Designing a minibinder against a Fibrella lipocalin-like domain

This site poses a mixed chemical problem: aromatic and aliphatic side chains lie among charged groups and polar loops. A binder has to cover the greasy surface without stranding polar atoms that give up their water. The target is a lipocalin-like domain-containing protein from Fibrella, and the binder has 64 residues. Every structure and effect here is predicted, and none comes from a binding measurement.

Target sequence: MRSHVRSWLFLGIFYAIMLAGCKKKDDPVITTTITPTLVGNWGITAITFSPGWVQYTGATPIPDYIPYLAAKGQTCLTDLTISFTATGAYTTNSASLPACGNVPESKVILDYLFGDGRTFTETNTTAVLYSQNKTTSIPVTKSGTDQLISLQFVNDQDLSGQAVKTTYTVTMKRR

Starting binder: DDADDLYEAIALQMFFSSEELREEGFNPSDLFTESGDGEPDISSPAFRAFKAELRRRRREARRR

Modelled complex:
């Protein structure tokens, strides 16, 4: 991103202008289609990478982290409940899950994406997850339904010394 | 221990961009090499040097 502020401002302005120009239409389908809110309780069903995650130069890419963890006997992330409140906080129950003890492969996901004491904001199509433990925020695009939501963001993976733009997708099912 | 090193190797690959690593003075090709068993090489000299630098920066940040 040459300027991370540029993308957010232009998308927000364009989206608002398009909604303002279209909101005069009577569209009862929109009233029956609930805009996916993060508020509620969720379980992770997939954590995917496009292109797949590569652990080292020449390794076979891993397209979904959840089966990768399952092959290691780790159920922490699939046992996890992620809770978003109407007041703008989100937490997990990882501290109460024995499966989340001493599992570095799963703990990295918890620490970087879903730690305790964090806050969030959201619109109909986006959210920002604020990490209190990392001094960063993760802007994501939301898509899906009220029962099954995907959060997407892009990061540059290092593949053999080259930055490769990779789409990370966390898919969650409402509990 | 080895669990901490594995955690940091995965974090560096998954959540640090190549640009961030280079800004810290590391060549990503030197950090993410095969150990010969299909796992990341967490004992390479470059990885150990990077980890030592991260620990030093964390200690400095805590003194604030």
């Amino acid at each position: 991103m040459r300027s991370h502020v540029r993308s957010w401002l232009f998308l927000g302005i364009f989206y608002a202008i398009m909604l303002a120009g279209c909101k005069k239409k009577d569209d009862p389908v929109i009233t029956t289609t609930i805009t996916p809110t993060l508020v509620g309780n969720w379980g992770i069903t997939a954590i995917t990478f496009s292109p797949g995650w590569v652990q080292y130069t020449g390794a076979t890419p891993i397209p979904d982290y959840i089966p990768y963890l399952a092959a290691k006997g780790q159920t922490c992330l699939t046992d996890l409940t992620i809770s978003f409140t109407a007041t703008g906080a989100y937490t997990t129950n990882s501290a109460s899950l024995p499966a989340c003890g001493n599992v570095p492969e799963s703990k990295v996901i918890l620490d970087y994406l879903f730690g305790d004491g964090r806050t969030f904001t959201e619109t109909n199509t986006t959210a920002v997850l604020y990490s209190q433990n990392k001094t960063t925020s993760i802007p994501v695009t939301k898509s899906g339904t009220d029962q099954l939501i995907s959060l997407q963001f892009v990061n540059d993976q290092d593949l053999s010394g080259q930055a490769v733009k990779t789409t990370y997708t966390v898919t969650m099912k409402r509990r | 221990d080895d669990a901490d090193d594995l955690y940091e190797a995965i974090a560096l690959q998954m959540f640090f961009s190549s640009e961030e690593l280079r800004e810290e003075g590391f060549n990503p090709s030197d950090l993410f090499t095969e150990s010969g068993d299909g796992e990341p090489d967490i004992s390479s000299p470059a990885f150990r040097a990077f980890k030592a630098e991260l620990r030093r920066r964390r200690r400095e940040a805590r003194r604030r």

At the start, the binder's first helix supplies most of the contacts, with Y7, I10, M14 and F15 lying against a target surface that includes W53, V108 and Y112. Each round makes changes to the parent sequence, meaning the best binder so far, and is compared with it.

1. M14L+F15L is predicted to be tolerated. Binder L14 keeps methionine's contacts with target F49, W53 and Y65 but no longer packs against I109 or Y168. Binder L15 holds target V108 and Y112, loses I109, L113 and Y168, and adds a backbone hydrogen bond to N155. The leucines apparently preserve enough of the hydrophobic core, but the parent sequence stays.

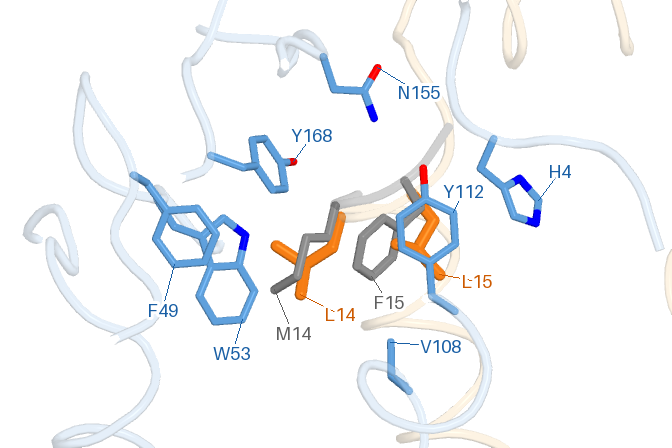
M14L+F15L near target F49, W53, V108 and Y112, with old side chains in gray, new ones in orange and target residues in blue. In every panel, a dashed line is a polar contact in that particular model; the text counts only contacts that most of the models share.

2. A11F+S17L lowers predicted affinity. Binder A11 sits against target V108 and Y112, while S17 only grazes N155 and D156. The variant cannot be placed reliably, so its contacts offer no explanation. Crowding at 11 or a greasy group beside polar residues at 17 could be responsible, and both changes are dropped.

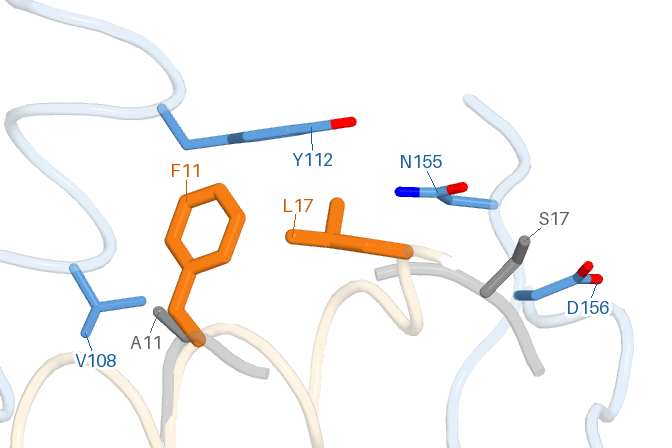
A11F+S17L with target V108, Y112, N155 and D156.

3. With D37L, the modelled interaction gets much stronger. The binder's loop aspartate has no stable partner, whereas leucine rests on target T57 and G161. The binder also shifts: its Q13 hydrogen-bonds to target W53, and its F15 backbone and E20 side chain engage K134, although E34 leaves Y56. Removing a negative charge from the neighborhood of target D158 may help it settle. D37L enters the parent sequence.

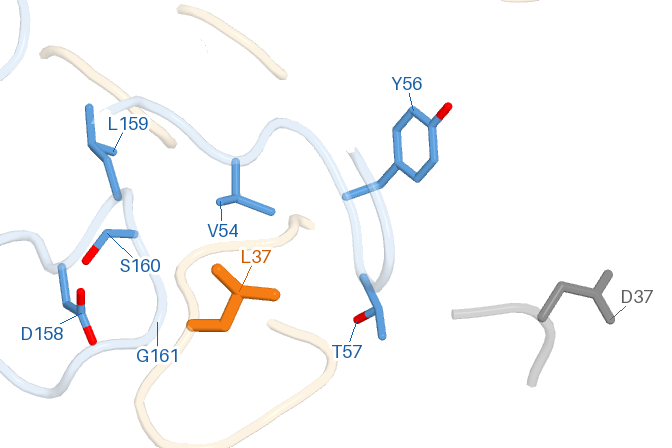
D37L near target Y56, T57, D158 and G161, with the old binder overlaid on the new pose.

4. I10L leaves predicted affinity about the same. Either isomer touches target W53, E105 and V108, so this spot seems indifferent to branching. Small contacts are exchanged around binder Q13 and M14, and the change is not kept.

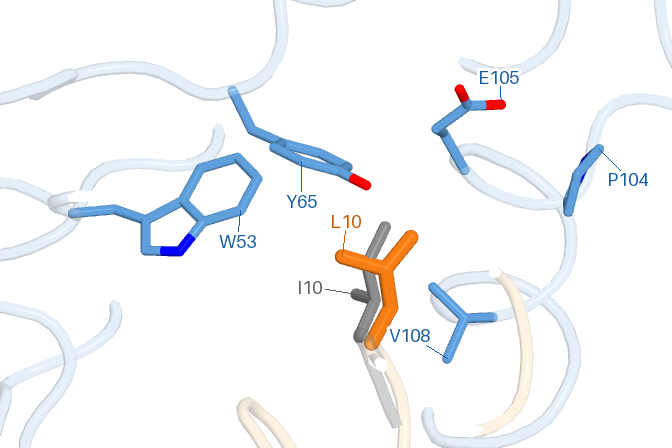
I10L with target W53, E105 and V108.

5. I10L+L37T is predicted to be tolerated. Binder L10 keeps isoleucine's partners, and T37 still touches target T57 but not G161. Binder E39 loses its hydrogen bonds to T57. Since threonine serves here, the gain in round 3 may owe more to losing aspartate than to leucine itself. The parent sequence stands.

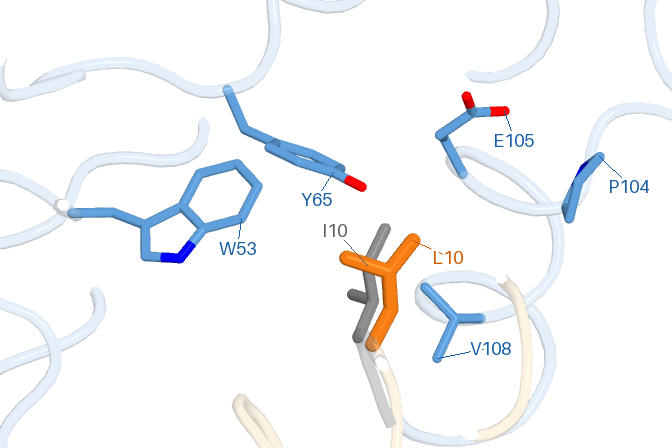
The I10L change of this pair, beside target W53, E105 and V108.

6. F16Y is predicted to be severely damaging. The binder's ring still meets target Y112, but its backbone hydrogen bond to Q157 disappears. The pose moves, and binder Y7 loses target K107, V108 and its hydrogen bond to D111. The added hydroxyl is probably hard to accommodate in the original arrangement, and F16 stays.

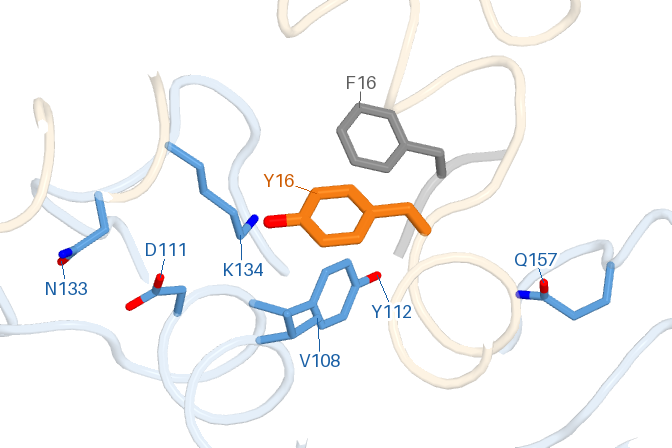
F16Y with target Y112, K134 and Q157.

7. Predicted affinity is higher with M14F. Phenylalanine keeps methionine's packing against target F49, W53, Y65 and Y168 and also reaches I109. The backbones of binder Q13 and F16 gain hydrogen bonds to target N155, while a few contacts elsewhere lapse. A rigid ring plausibly fills this aromatic pocket better than methionine or leucine does. The parent sequence now carries D37L+M14F.

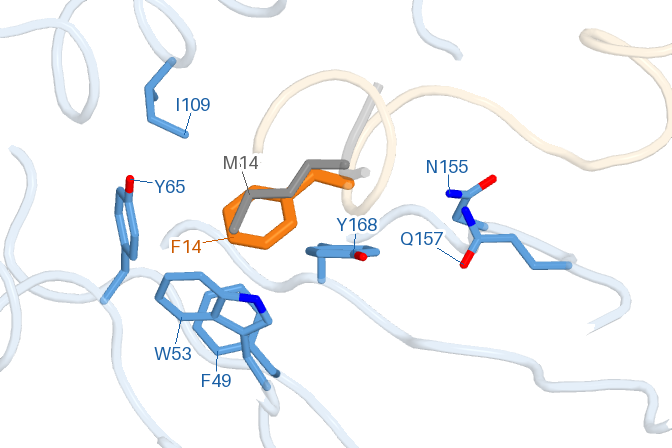
M14F among target F49, W53, Y65, I109 and Y168.

8. F15I makes the modelled interaction much weaker. The binder's phenylalanine spans target V108, I109, Y112, L113 and F153. Isoleucine retains Y112 and L113 but otherwise lies toward K134. Leucine also shed contacts in round 1 yet was tolerated, in a different background, so size alone is an unlikely explanation. Branching next to the backbone may suit this helical position poorly. F15 is retained.

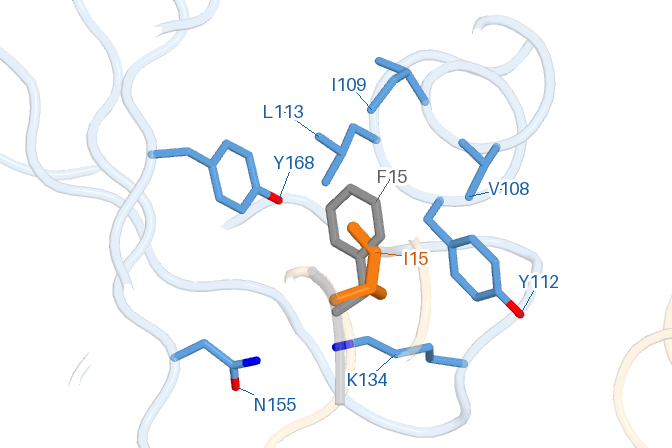
F15I with target V108, I109, Y112, L113 and K134.

9. T33V has no appreciable effect on predicted affinity. Both binder side chains merely brush target T57 and S160, so exchanging a hydroxyl for a methyl has little to act on. It is not adopted.

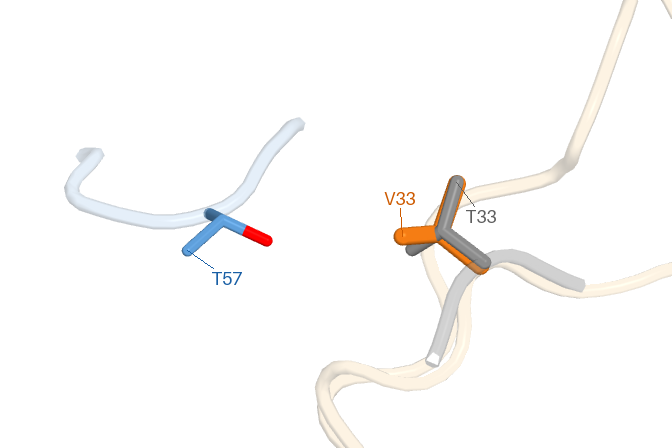
T33V beside target T57.

10. I10L+E34P is predicted to be tolerated. Binder L10 reaches target W53, which I10 no longer touches in this parent sequence, while F14 loses I109. Proline preserves the backbone hydrogen bond from position 34 to target S160, suggesting that the glutamate side chain is dispensable. Neither change is carried forward.

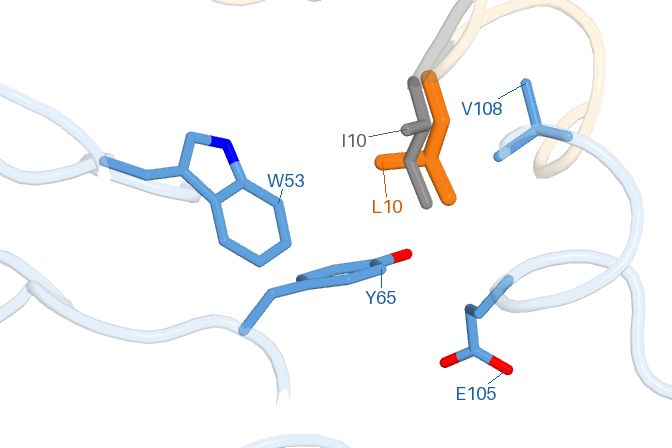
The I10L change of this pair, with target W53, Y65, E105 and V108.

11. I10L alone, now alongside F14, leaves the modelled interaction about as strong as before. Leucine adds target W53 to its contacts, but binder Y7 loses Y112 and F14 loses I109. This looks like an even trade, and the parent sequence is unchanged.

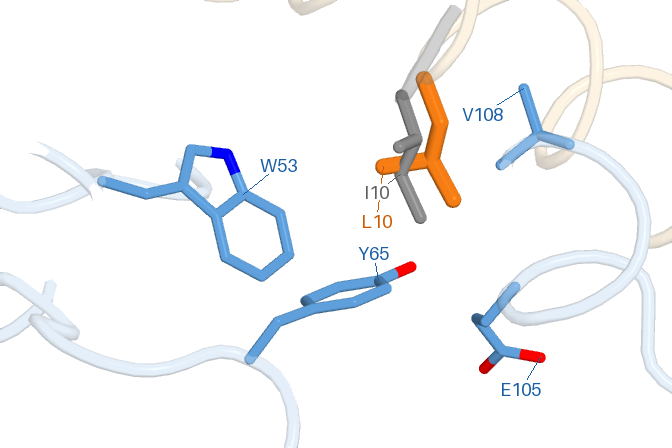
I10L against target W53, Y65, E105 and V108.

12. For E60V+A61R, predicted affinity is essentially level. Position 60, in the binder's third helix, has no consistent target contact either way. R61 goes beyond alanine's glancing touch, packing against target Q132 and N133 and hydrogen-bonding to the Q132 backbone. Such peripheral bonds probably do little more than replace water, and the pair is set aside.

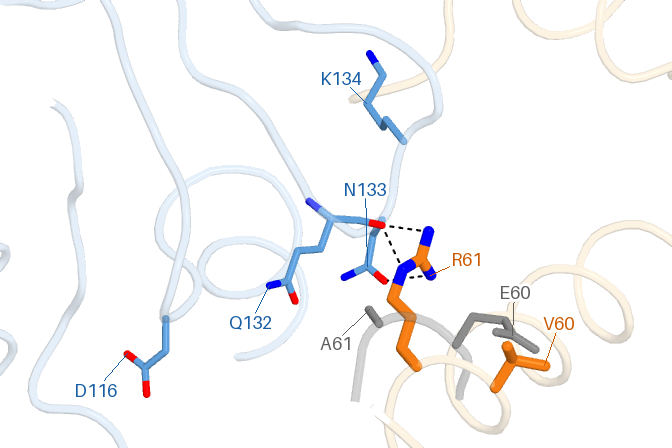
E60V+A61R near target Q132, N133 and K134.

13. L54I is predicted to be neutral. Either binder side chain only skims target Y112, which likely explains why its shape matters so little. L54 remains.

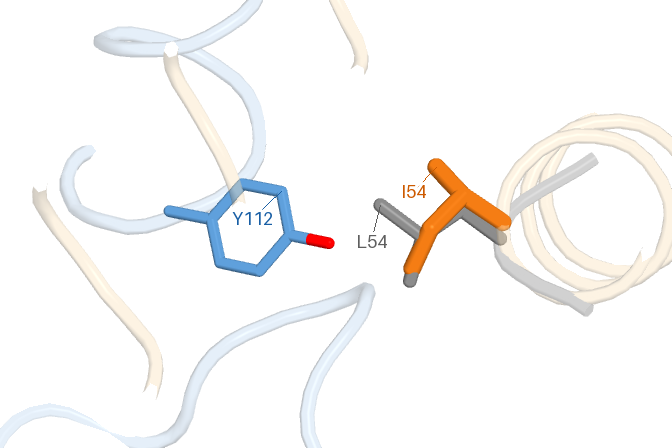
L54I beside target Y112.

14. The modelled interaction gets weaker with A11Y. Tyrosine touches target V108 as well as alanine's partner Y112, but binder Y7 loses Y112, F15 loses L113, and the Q13 backbone loses its bond to N155. A large ring here seems to disturb its neighbors' fit, which is also consistent with round 2. Alanine stays.

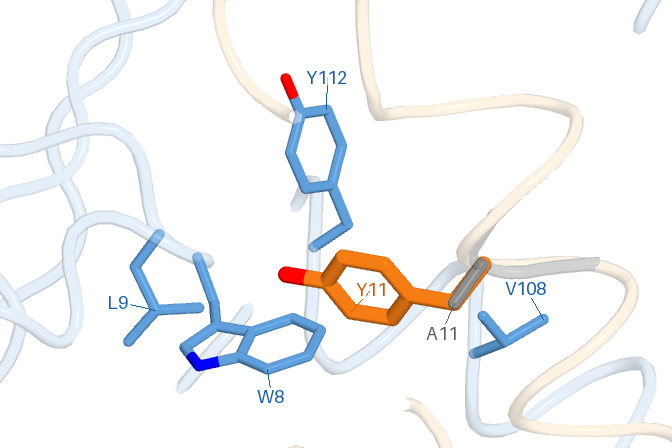
A11Y near target V108 and Y112, with the old binder overlaid on the new pose.

15. F16Y+G36Q gives much lower predicted affinity. Binder Y16 keeps phenylalanine's contacts and adds a hydrogen bond to target Y112. Q36 gives up glycine's backbone bond to target S160, and binder E34 loses its own. F16Y was harmful alone in round 6, but the loosened loop may contribute too, so the blame cannot be divided. Both are discarded.

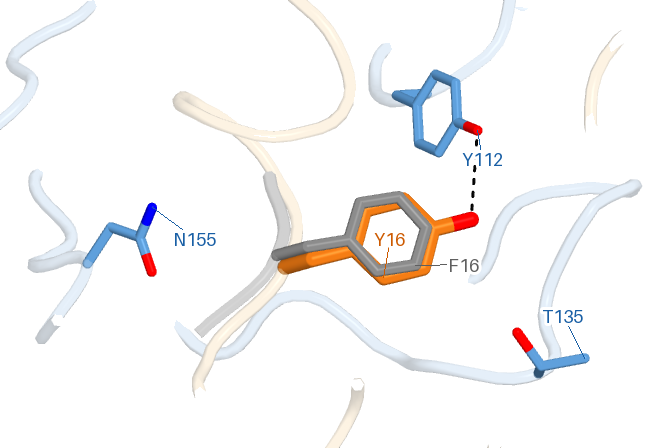
The F16Y change of this pair, with target Y112, T135 and N155.

16. E8A+I10L is predicted to be advantageous. Binder L10 again picks up target W53 while F14 loses I109, and position 8 has no lasting target contact before or after. I10L alone was neutral on this same parent sequence, which points to E8A, at least in combination with L10. The contacts do not explain the gain, though alanine may steady the binder's acidic first helix. Both changes are kept.

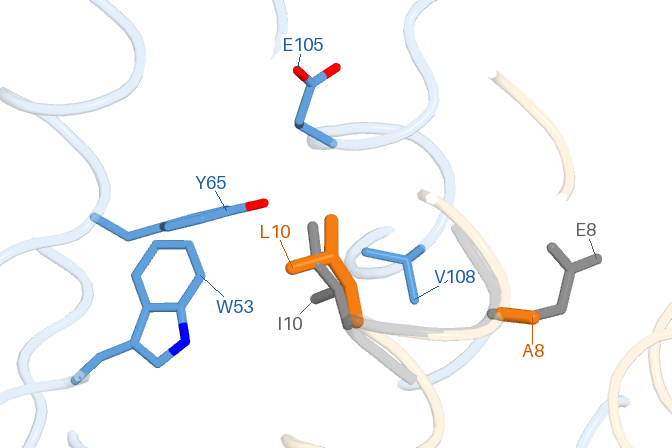
E8A+I10L with target W53, Y65, E105 and V108.

17. Predicted affinity hardly moves with A3F. Where alanine grazes target P104, the ring lies across N102, V103, P104 and K107. However, binder F15 and E20 lose their bonds to target K134, and E20 also loses T136. Those losses may offset the added packing, and A3 stays.

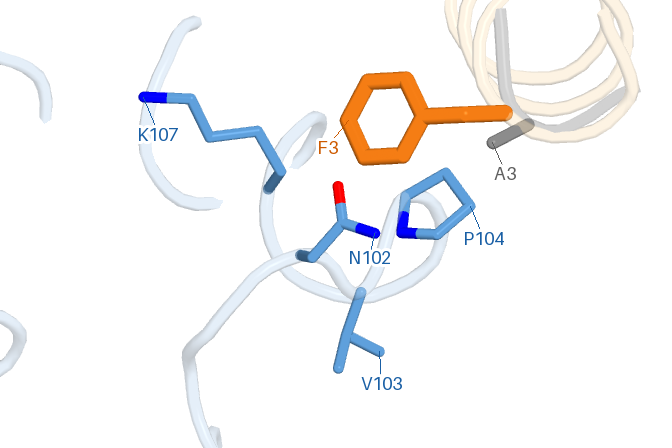
A3F with target N102, V103, P104 and K107.

The best design overall is the round 16 sequence, carrying E8A+I10L+M14F+D37L. Its interface is confidently modelled, and its predicted affinity is much higher than that of the starting binder.

Final binder: DDADDLYAALALQFFFSSEELREEGFNPSDLFTESGLGEPDISSPAFRAFKAELRRRRREARRR

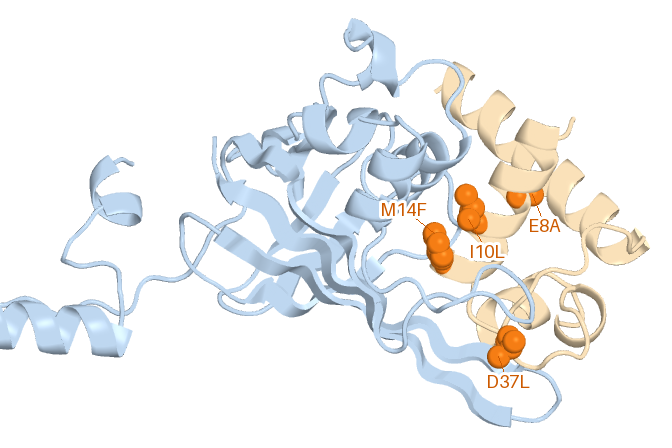
The final complex, with the target in pale blue, the binder in pale orange and side chains that differ from the start as orange spheres.

For this target, the predictions favor a hydrophobic core built on the binder's first helix and the residue just beyond it. Position 14 does best with phenylalanine in the pocket of target F49, W53, Y65 and Y168. F15 covers the patch around target V108, I109 and L113, and F16 sits against Y112. Position 10 takes leucine or isoleucine, position 11 favors small alanine, and Y7 combines packing with a hydrogen bond to target D111.

Around that core, the models hold the binder through backbone bonds to target N155, Q157 and S160, and through salt bridges from binder E20 to target K134 and from R22 to D158. They favor an uncharged residue at 37, next to target T57, and alanine over glutamate at 8 when paired with L10. They disfavor aspartate at 37, isoleucine at 15, tyrosine at 16 and large rings at 11. Extra contacts at the rim, from positions 3 or 61, bring no predicted gain.